Client: The target is an elongation factor SelB fourth winged-helix domain-containing protein from Flavonifractor.

Target sequence: MEALARGGPAAGALPRSPLGSPRPSEEAERELAALYRQLGLAAPAWERVEPRFAGRIKEARRALRRLRERGELAELAPGRYVHRAAAAAAERALRDSFGEHPFRLAQARDILGLSRGDTLLLLELWDSTGVTRREGDARRFT

Starting minibinder: SEEREAVREFAEYAARALAREGGLDPEETVALARFKLRRRAGPEAGERLFRIFEEIYAEVRRQ

Here is the predicted structure of the unmutated complex.
């Protein structure tokens, strides 16, 4: 029985930089995702994040596009993004509080610790993706 | 029409809640309104509603 050739990270053509150094675009993507994950629901505007990648702006913009395409970042407003993990944690917190009962904007705001405007942006994202449904002046998880 | 009436209600909300209370200048308010309309109605219908919004919002702001 012949064993198939085993590929190792030997000298020669490698898919990545030798010895485990990631390509610049992969490094920027990892850094950007980690940053938005750490920032949680703050969801800062891209203009406040981009300067952290001075000298790598093209890589940072590519990273942003890829994270958005994969659904890891969702757009709350023009140029403002939230990481899917932060949105999921917020959803879980509100489900724990309200279950199947309707809730109002102010109740969600108080639990999440956000401004009224930022809370509304998140709720509207959830309305558009089917996570919540409006019922008059209230919302309910679907 | 019901559609134009709904857009007027949204334009009045934008002038009051987004701009005056929310602290957005006119360009920021219009950009956010466009974003919300496109998300709610889809890209094509949202752009059509946005053109109606622009007409009505200019009128609302002058008041």
């Amino acid at each position: 029985m012949e064993a198939l050739a085993r590929g190792g990270p030997a000298a020669g053509a490698l898919p990545r930089s030798p010895l485990g150094s990631p390509r610049p675009s992969e490094e920027a993507e990892r850094e950007l995702a980690a940053l938005y994950r750490q920032l949680g629901l703050a969801a800062p505007a891209w203009e406040r994040v981009e300067p952290r990648f001075a000298g790598r702006i093209k890589e940072a913009r590519r990273a942003l596009r890829r994270l958005r395409e994969r659904g890891e970042l969702a757009e709350l407003a023009p140029g403002r993004y939230v990481h899917r993990a932060a949105a999921a944690a917020a959803e879980r917190a509100l489900r724990d509080s309200f279950g199947e009962h309707p809730f109002r904007l102010a109740q969600a705001r108080d639990i999440l610790g956000l401004s009224r405007g930022d809370t509304l942006l998140l709720l509207e994202l959830w309305d558009s993706t089917g996570v919540t449904r409006r019922e008059g002046d209230a919302r309910r998880f679907t | 029409s019901e559609e134009r009436e709904a857009v007027r209600e949204f334009a009045e909300y934008a002038a009051r809640a987004l701009a005056r209370e929310g602290g957005l200048d006119p360009e920021e308010t219009v950009a956010l309104a466009r974003f919300k309309l496109r998300r709610r109605a889809g890209p094509e219908a949202g752009e059509r509603l946005f053109r109606i919004f622009e007409e009505i919002y200019a009128e609302v702001r002058r008041q």

Consultant: All the structures and effects I describe are computed rather than measured, so real binding may differ.

Client: Could you help me understand how F10L in the binder affects recognition of the target?

Consultant: Predicted recognition suffers. F10, in the binder's first helix, has no steady target contact, yet with leucine there the binder finds no reliable pose. The contacts don't explain the loss. The starting design remains the template, meaning the best design so far, on which each variant is built.

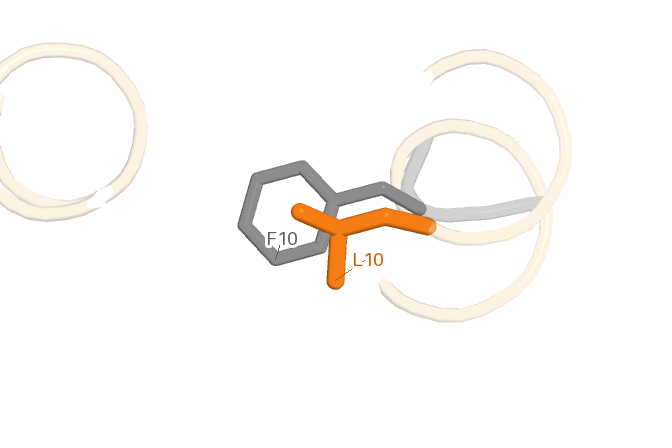
F10L on the earlier design's pose, with the old side chain gray and the new one orange; target residues would be blue, but none is near enough to draw. Dashes in these pictures mark polar contacts in a single prediction; the discussion ignores those that don't recur across predictions.

Client: Does combining F10L, L18Y and A45E gain or lose affinity compared with the template?

Consultant: It gains a great deal of predicted affinity. L18, in helix 1, makes no lasting contact, whereas Y18 packs against the target's L120 and E124 and hydrogen-bonds to E124. Tyrosine suits this mixed surface, offering both a ring and a hydroxyl. The pose shifts: binder Y13 now hydrogen-bonds to target E124 and R139 and rests on R134, while binder R39 leaves target L125.

Neither L10 nor E45, in helix 3, touches the target steadily. L18Y is thus the likeliest contributor, though it isn't isolated. All three replacements enter the template.

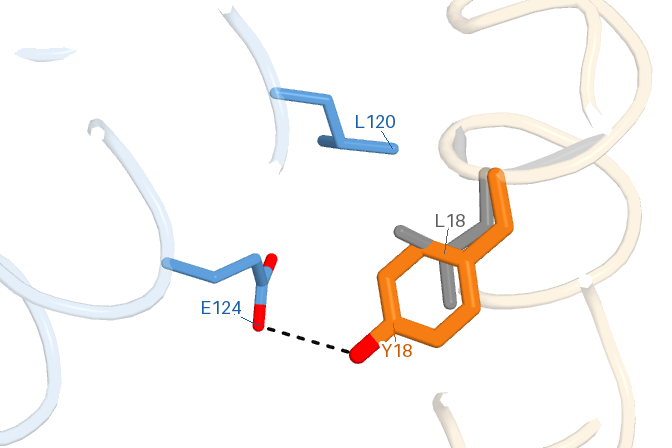
L18Y beside target L120 and E124, with the old binder laid onto the new pose.

Client: Is it correct to say that G22V with F35L outperforms the template?

Consultant: No, it is predicted to underperform badly, with no dependable pose. In the template, G22 of helix 1 makes a backbone-to-backbone hydrogen bond with target G117, a close approach that a branched valine might obstruct. F35, in helix 2, lies across the target's E75, L76, A77 and P78, where leucine would offer less surface. Either replacement could be responsible.

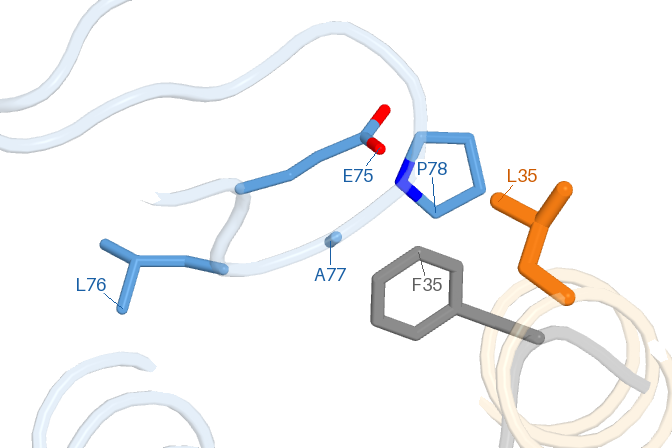
F35L on the earlier pose, near target E75, L76, A77 and P78.

Client: Suppose Y13R, G22E and K36L were introduced. What would happen to binding?

Consultant: It would probably weaken sharply, as the model cannot place this variant with confidence. Y13R trades the tyrosine serving target E124, R134 and R139 for a positive charge that those arginines may repel. G22E adds bulk at the backbone contact, and K36L removes helix 2's salt bridge to target E124.

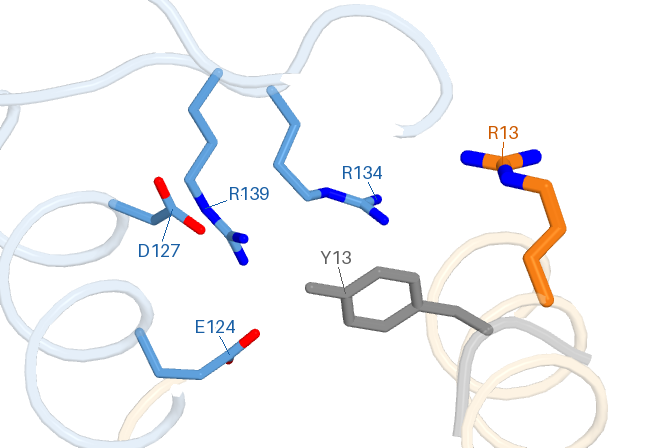
Y13R on the earlier pose, among target E124, D127, R134 and R139.

Client: Does F35K with R39K do anything to binding at all?

Consultant: Yes, it greatly weakens predicted binding, leaving no settled pose. F35K puts a charge where a ring covers the largely nonpolar stretch around target A77. R39, also in helix 2, hydrogen-bonds to the backbone of target E75. Lysine keeps the charge but may not reproduce arginine's reach and bonding geometry.

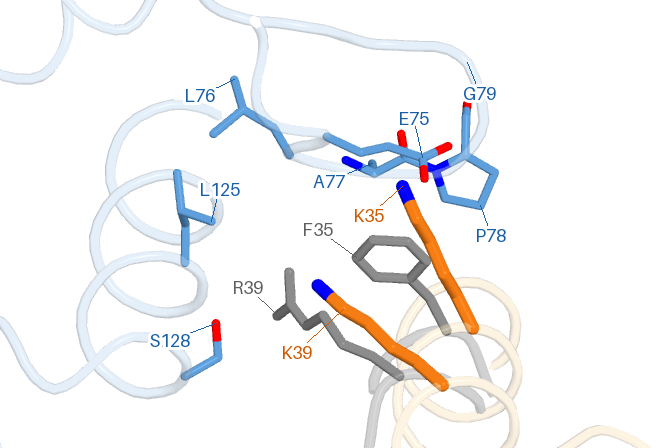
F35K and R39K on the earlier pose, with target E75 to G79, L125 and S128.

Client: How do R16H, E21M and L32I affect recognition?

Consultant: Predicted recognition suffers severely, and the placement becomes uncertain. In helix 1, R16 forms a salt bridge with target D137, despite lying near the like-charged R134, and E21 pairs with target R104 while leaning on L105. Histidine and methionine would likely give up those charge pairs. In helix 2, L32 rests against target L121, where isoleucine's different branching may fit less well.

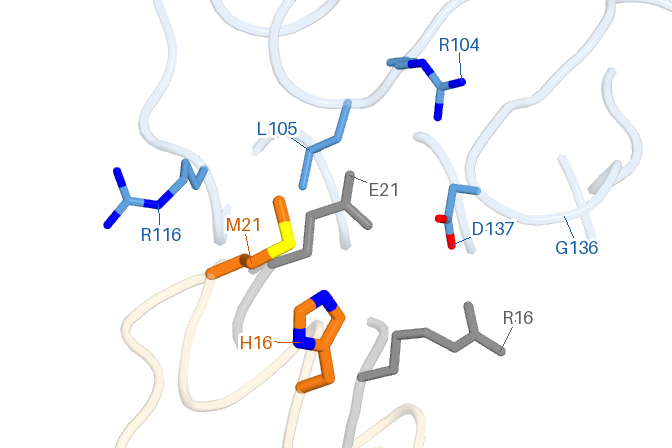
E21M and R16H near target R104, L105, R116, G136 and D137.

Client: Does the variant with Y13R, T29V and A58R gain or lose affinity?

Consultant: It loses much of its predicted affinity and has no convincing pose. Neither T29 in helix 2 nor A58 in helix 3 has a steady target contact. Suspicion therefore falls on losing Y13's ring and hydrogen bonds, although indirect effects of the other replacements remain possible.

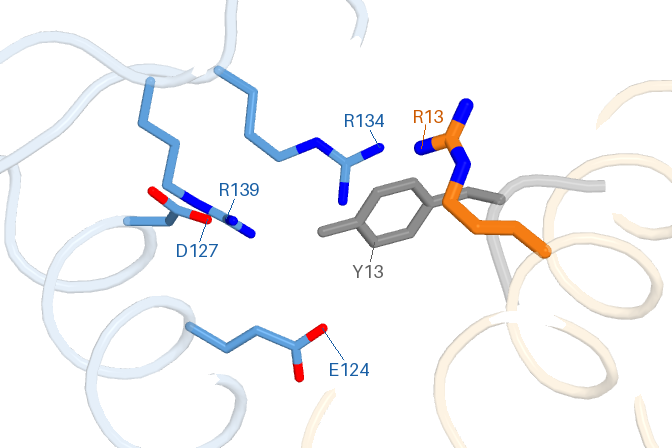
Y13R with target E124, D127, R134 and R139.

Client: Would it be fair to say that A15H outperforms the template?

Consultant: Yes, it does in the predictions. Position 15, in helix 1, stays off the target as either alanine or histidine, but the pose shifts. Target R116 gains a hydrogen bond from the backbone of binder A17 and a salt bridge with E21, and binder R39 bonds to the backbone of target E124. Meanwhile, binder E21 and L24 come away from target L105 and L120, respectively. The benefit appears indirect, and A15H joins the template.

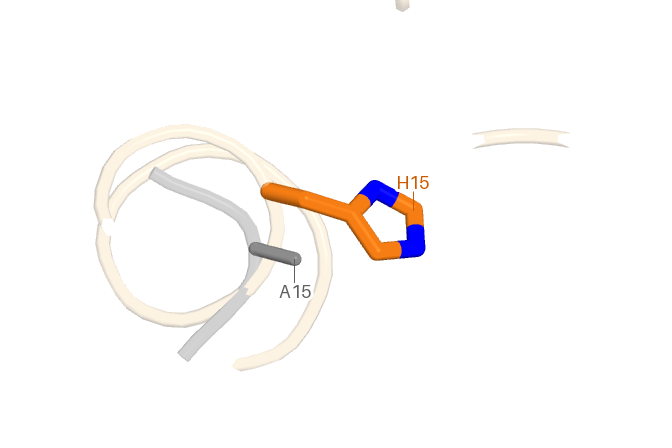
A15H, with no target residue close enough to draw.

Client: What if Y13R, A17V and E55R were introduced?

Consultant: Binding would probably fall steeply, and no reliable pose emerges. The binder again loses Y13's hydrogen bond to target E124 and its packing on R134. A17 bonds to target R116 through its backbone, which valine retains, but the extra bulk might crowd that approach. E55, in helix 3, has no regular target partner.

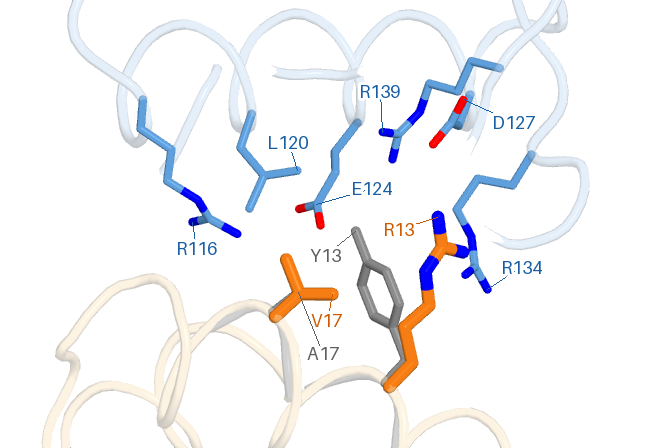
Y13R and A17V on the earlier pose, with target R116, L120, E124, D127, R134 and R139.

Client: Do A17Y, F35K and K36H together change binding at all?

Consultant: Yes, they are expected to weaken it greatly, with no trustworthy placement. A17Y puts a large ring near target R116, and F35K brings a charge to the patch from E75 to P78. Histidine, shorter and mostly neutral, is a poor stand-in for K36 in its salt bridge to target E124. Their individual effects can't be separated.

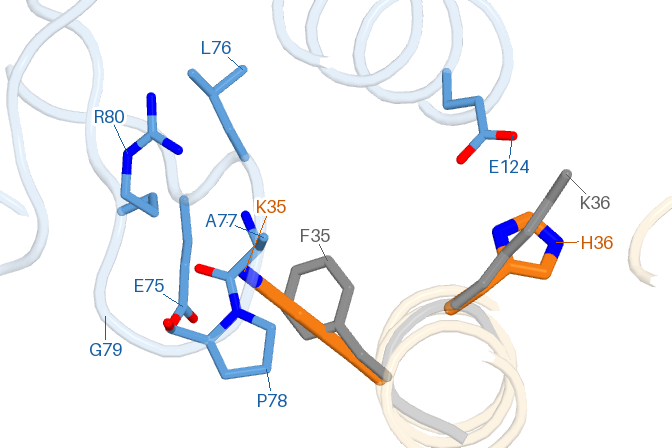
F35K and K36H on the earlier pose, near target E75 to R80 and E124.

Client: What do E21D, G22Q and F35L do to recognition?

Consultant: Recognition suffers in the model, and the binder adopts a different pose. E21's salt bridge to target R116 disappears, with D21 finding no steady partner. Q22 hydrogen-bonds to target R92, whereas G22 only grazes R116. L35 sits on target A89 and A90, away from the patch F35 covers. These new contacts apparently don't repay the lost ones.

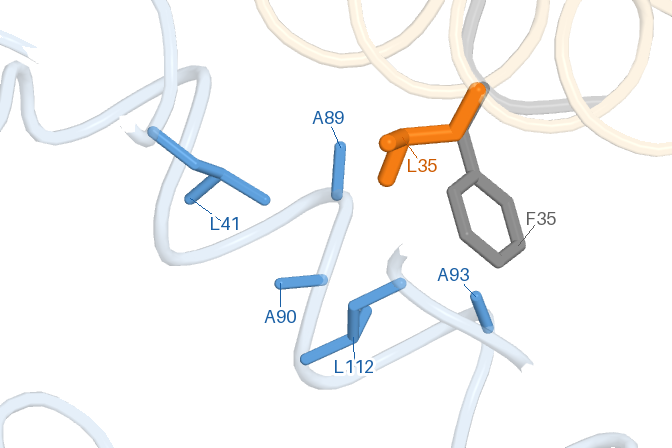
F35L with target L41, A89, A90, A93 and L112, the old binder laid onto the new pose.

Client: Is affinity gained or lost with E21D, F35K and R39V?

Consultant: Predicted affinity drops heavily, and the pose is unresolved. In this template, R39 hydrogen-bonds to the backbones of target E75 and E124, and both bonds to and packs against S128. A valine side chain can make none of those hydrogen bonds. The variant also shortens the acid facing target R116 and replaces F35's ring with a charge.

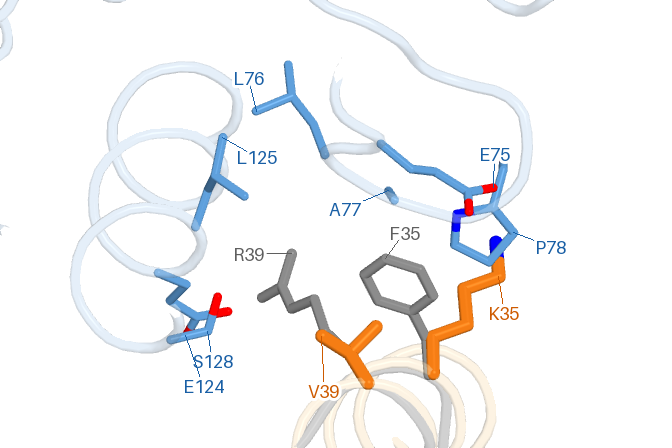
F35K and R39V on the earlier pose, with target E75 to P78, E124, L125 and S128.

Client: Is it correct that F35L with V60I outperforms the template?

Consultant: No, its predicted performance is far poorer. The binder settles differently, with L35 holding only target A77 from the stretch that F35 covers. Position 60, in helix 3, makes no steady contact before or after. Reduced packing is a possible cause, but this pair doesn't establish that leucine itself is at fault.

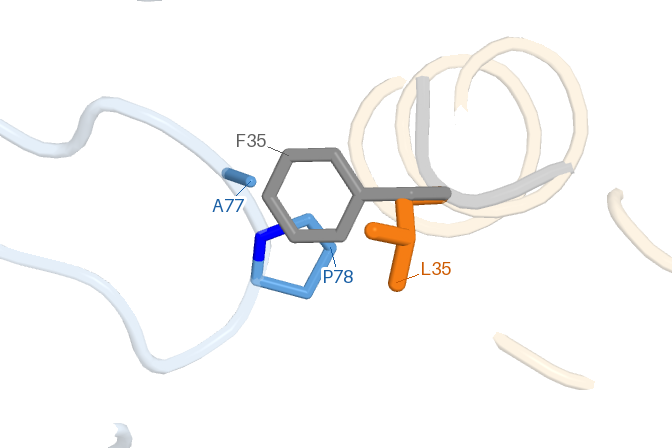
F35L near target A77 and P78, with the old binder laid onto the new pose.

Client: Suppose the binder carried E21D, G22R and R39P. How would it fare?

Consultant: It would probably bind much more weakly, and no clear pose is found. Proline removes R39's hydrogen bonds and may distort helix 2. G22R places a long positive side chain near target R116, while E21D may pull the binder's balancing acid out of reach.

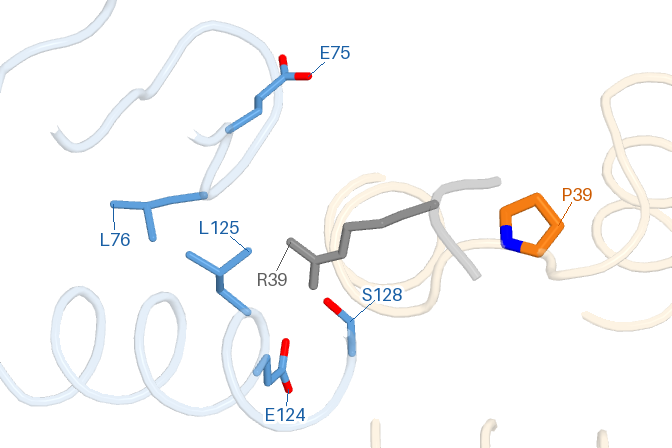
R39P on the earlier pose, with target E75, L76, E124, L125 and S128.

Client: Does R16E with L32A have any effect on binding?

Consultant: Yes, predicted binding is much weaker, with no assured placement. R16 lies near the like-charged target R134, so reversing its charge might seem helpful, but target D137 is also in that region and could repel glutamate. L32A, meanwhile, removes most of the side chain that meets target L121. Either could account for the loss.

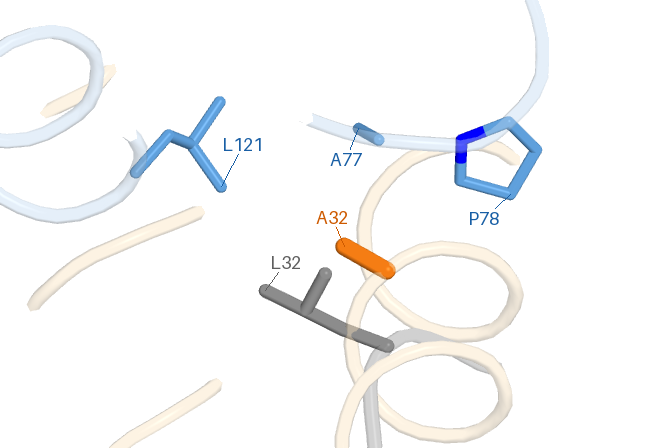
L32A with target A77, P78 and L121.

Client: How does R20E with F35L affect recognition?

Consultant: Predicted recognition improves. R20, in helix 1, has no steady contact, while E20 just brushes target R116. L35 keeps target E75 and A77 but lets go of L76 and P78. Binder E21 returns to target L105, L24 to L120, and G22 to its backbone bond with G117. In exchange, A17 and E21 lose their bonds to target R116, and R39 its bond to the E124 backbone.

An acid may suit the neighbourhood of R116 better than another arginine, though neither replacement is isolated. Leucine evidently can serve at position 35, depending on what accompanies it. Both replacements enter the template.

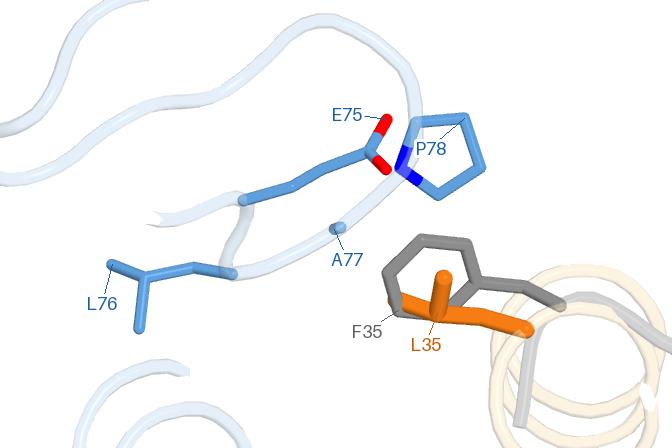
F35L beside target E75, L76, A77 and P78.

Client: Do A17V, G22D and A58R raise or lower affinity?

Consultant: They lower predicted affinity substantially, leaving the pose in doubt. A17 only skims target L120, and G22 meets the backbone of target G117, so larger side chains might push helix 1 away. A58 has no steady contact to lose.

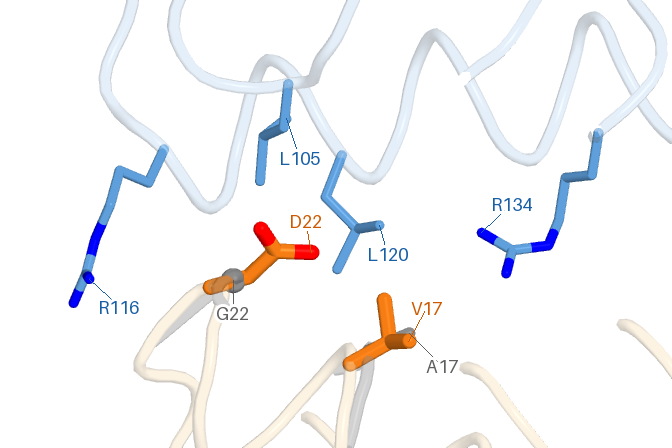
G22D and A17V on the earlier pose, near target L105, R116, L120 and R134.

Client: Can we say that R39S outperforms the template?

Consultant: No, it is predicted to underperform by a wide margin. R39 hydrogen-bonds to the backbone of target E75 and packs against L125, whereas S39 makes no steady contact and the binder takes another pose. With nothing else replaced, this is direct support for arginine here, probably because it combines length with hydrogen-bond donors.

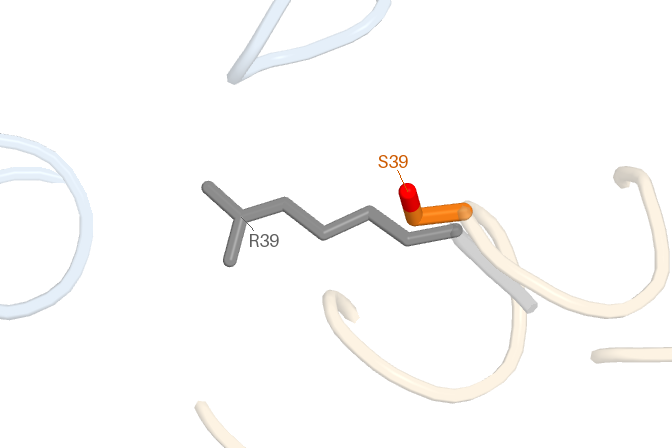
R39S with the old binder laid onto the new pose and no target residue near enough to draw.

Client: Which design is best overall, and what does this target want?

Consultant: The best carries F10L, A15H, L18Y, R20E, F35L and A45E. It is predicted to bind far better than the start, with a confidently modelled interface.

Its sequence: SEEREAVRELAEYAHRAYAEEGGLDPEETVALARLKLRRRAGPEEGERLFRIFEEIYAEVRRQ

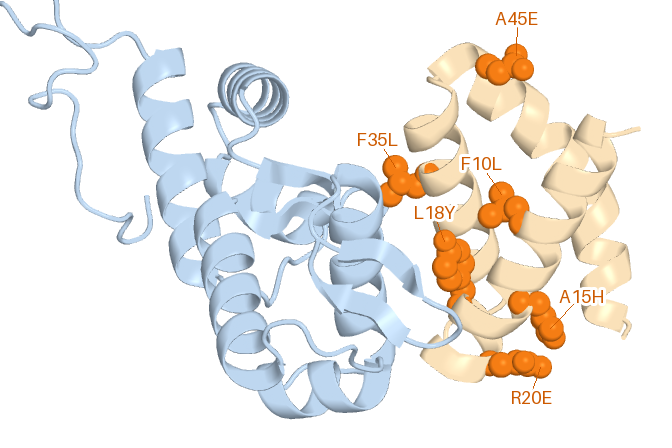
The whole final complex, with the target pale blue, the binder pale orange and side chains that differ from the start as orange spheres.

Consultant: The predictions favor surrounding target E124 with hydrogen-bonding tyrosines at binder positions 13 and 18 and a lysine at 36. They favor arginine at 39 to reach the target's E75 backbone and L125. Nonpolar packing comes from binder Y18, L24 and L32 on target L120, L32 on L121, A31 on P78, and leucine or phenylalanine at 35 around A77. Binder R16 pairs with target D137, E21 rests on L105, and glutamate at 20 is compatible with nearby R116.

They argue against shortening R39 and, less firmly because those replacements come in groups, against arginine at 13, lysine at 35, losing K36's charge, or enlarging A17 and G22 where helix 1 approaches the target closely. Positions without target contacts deserve attention too, since replacements at 10 and 15 each change predicted binding on their own.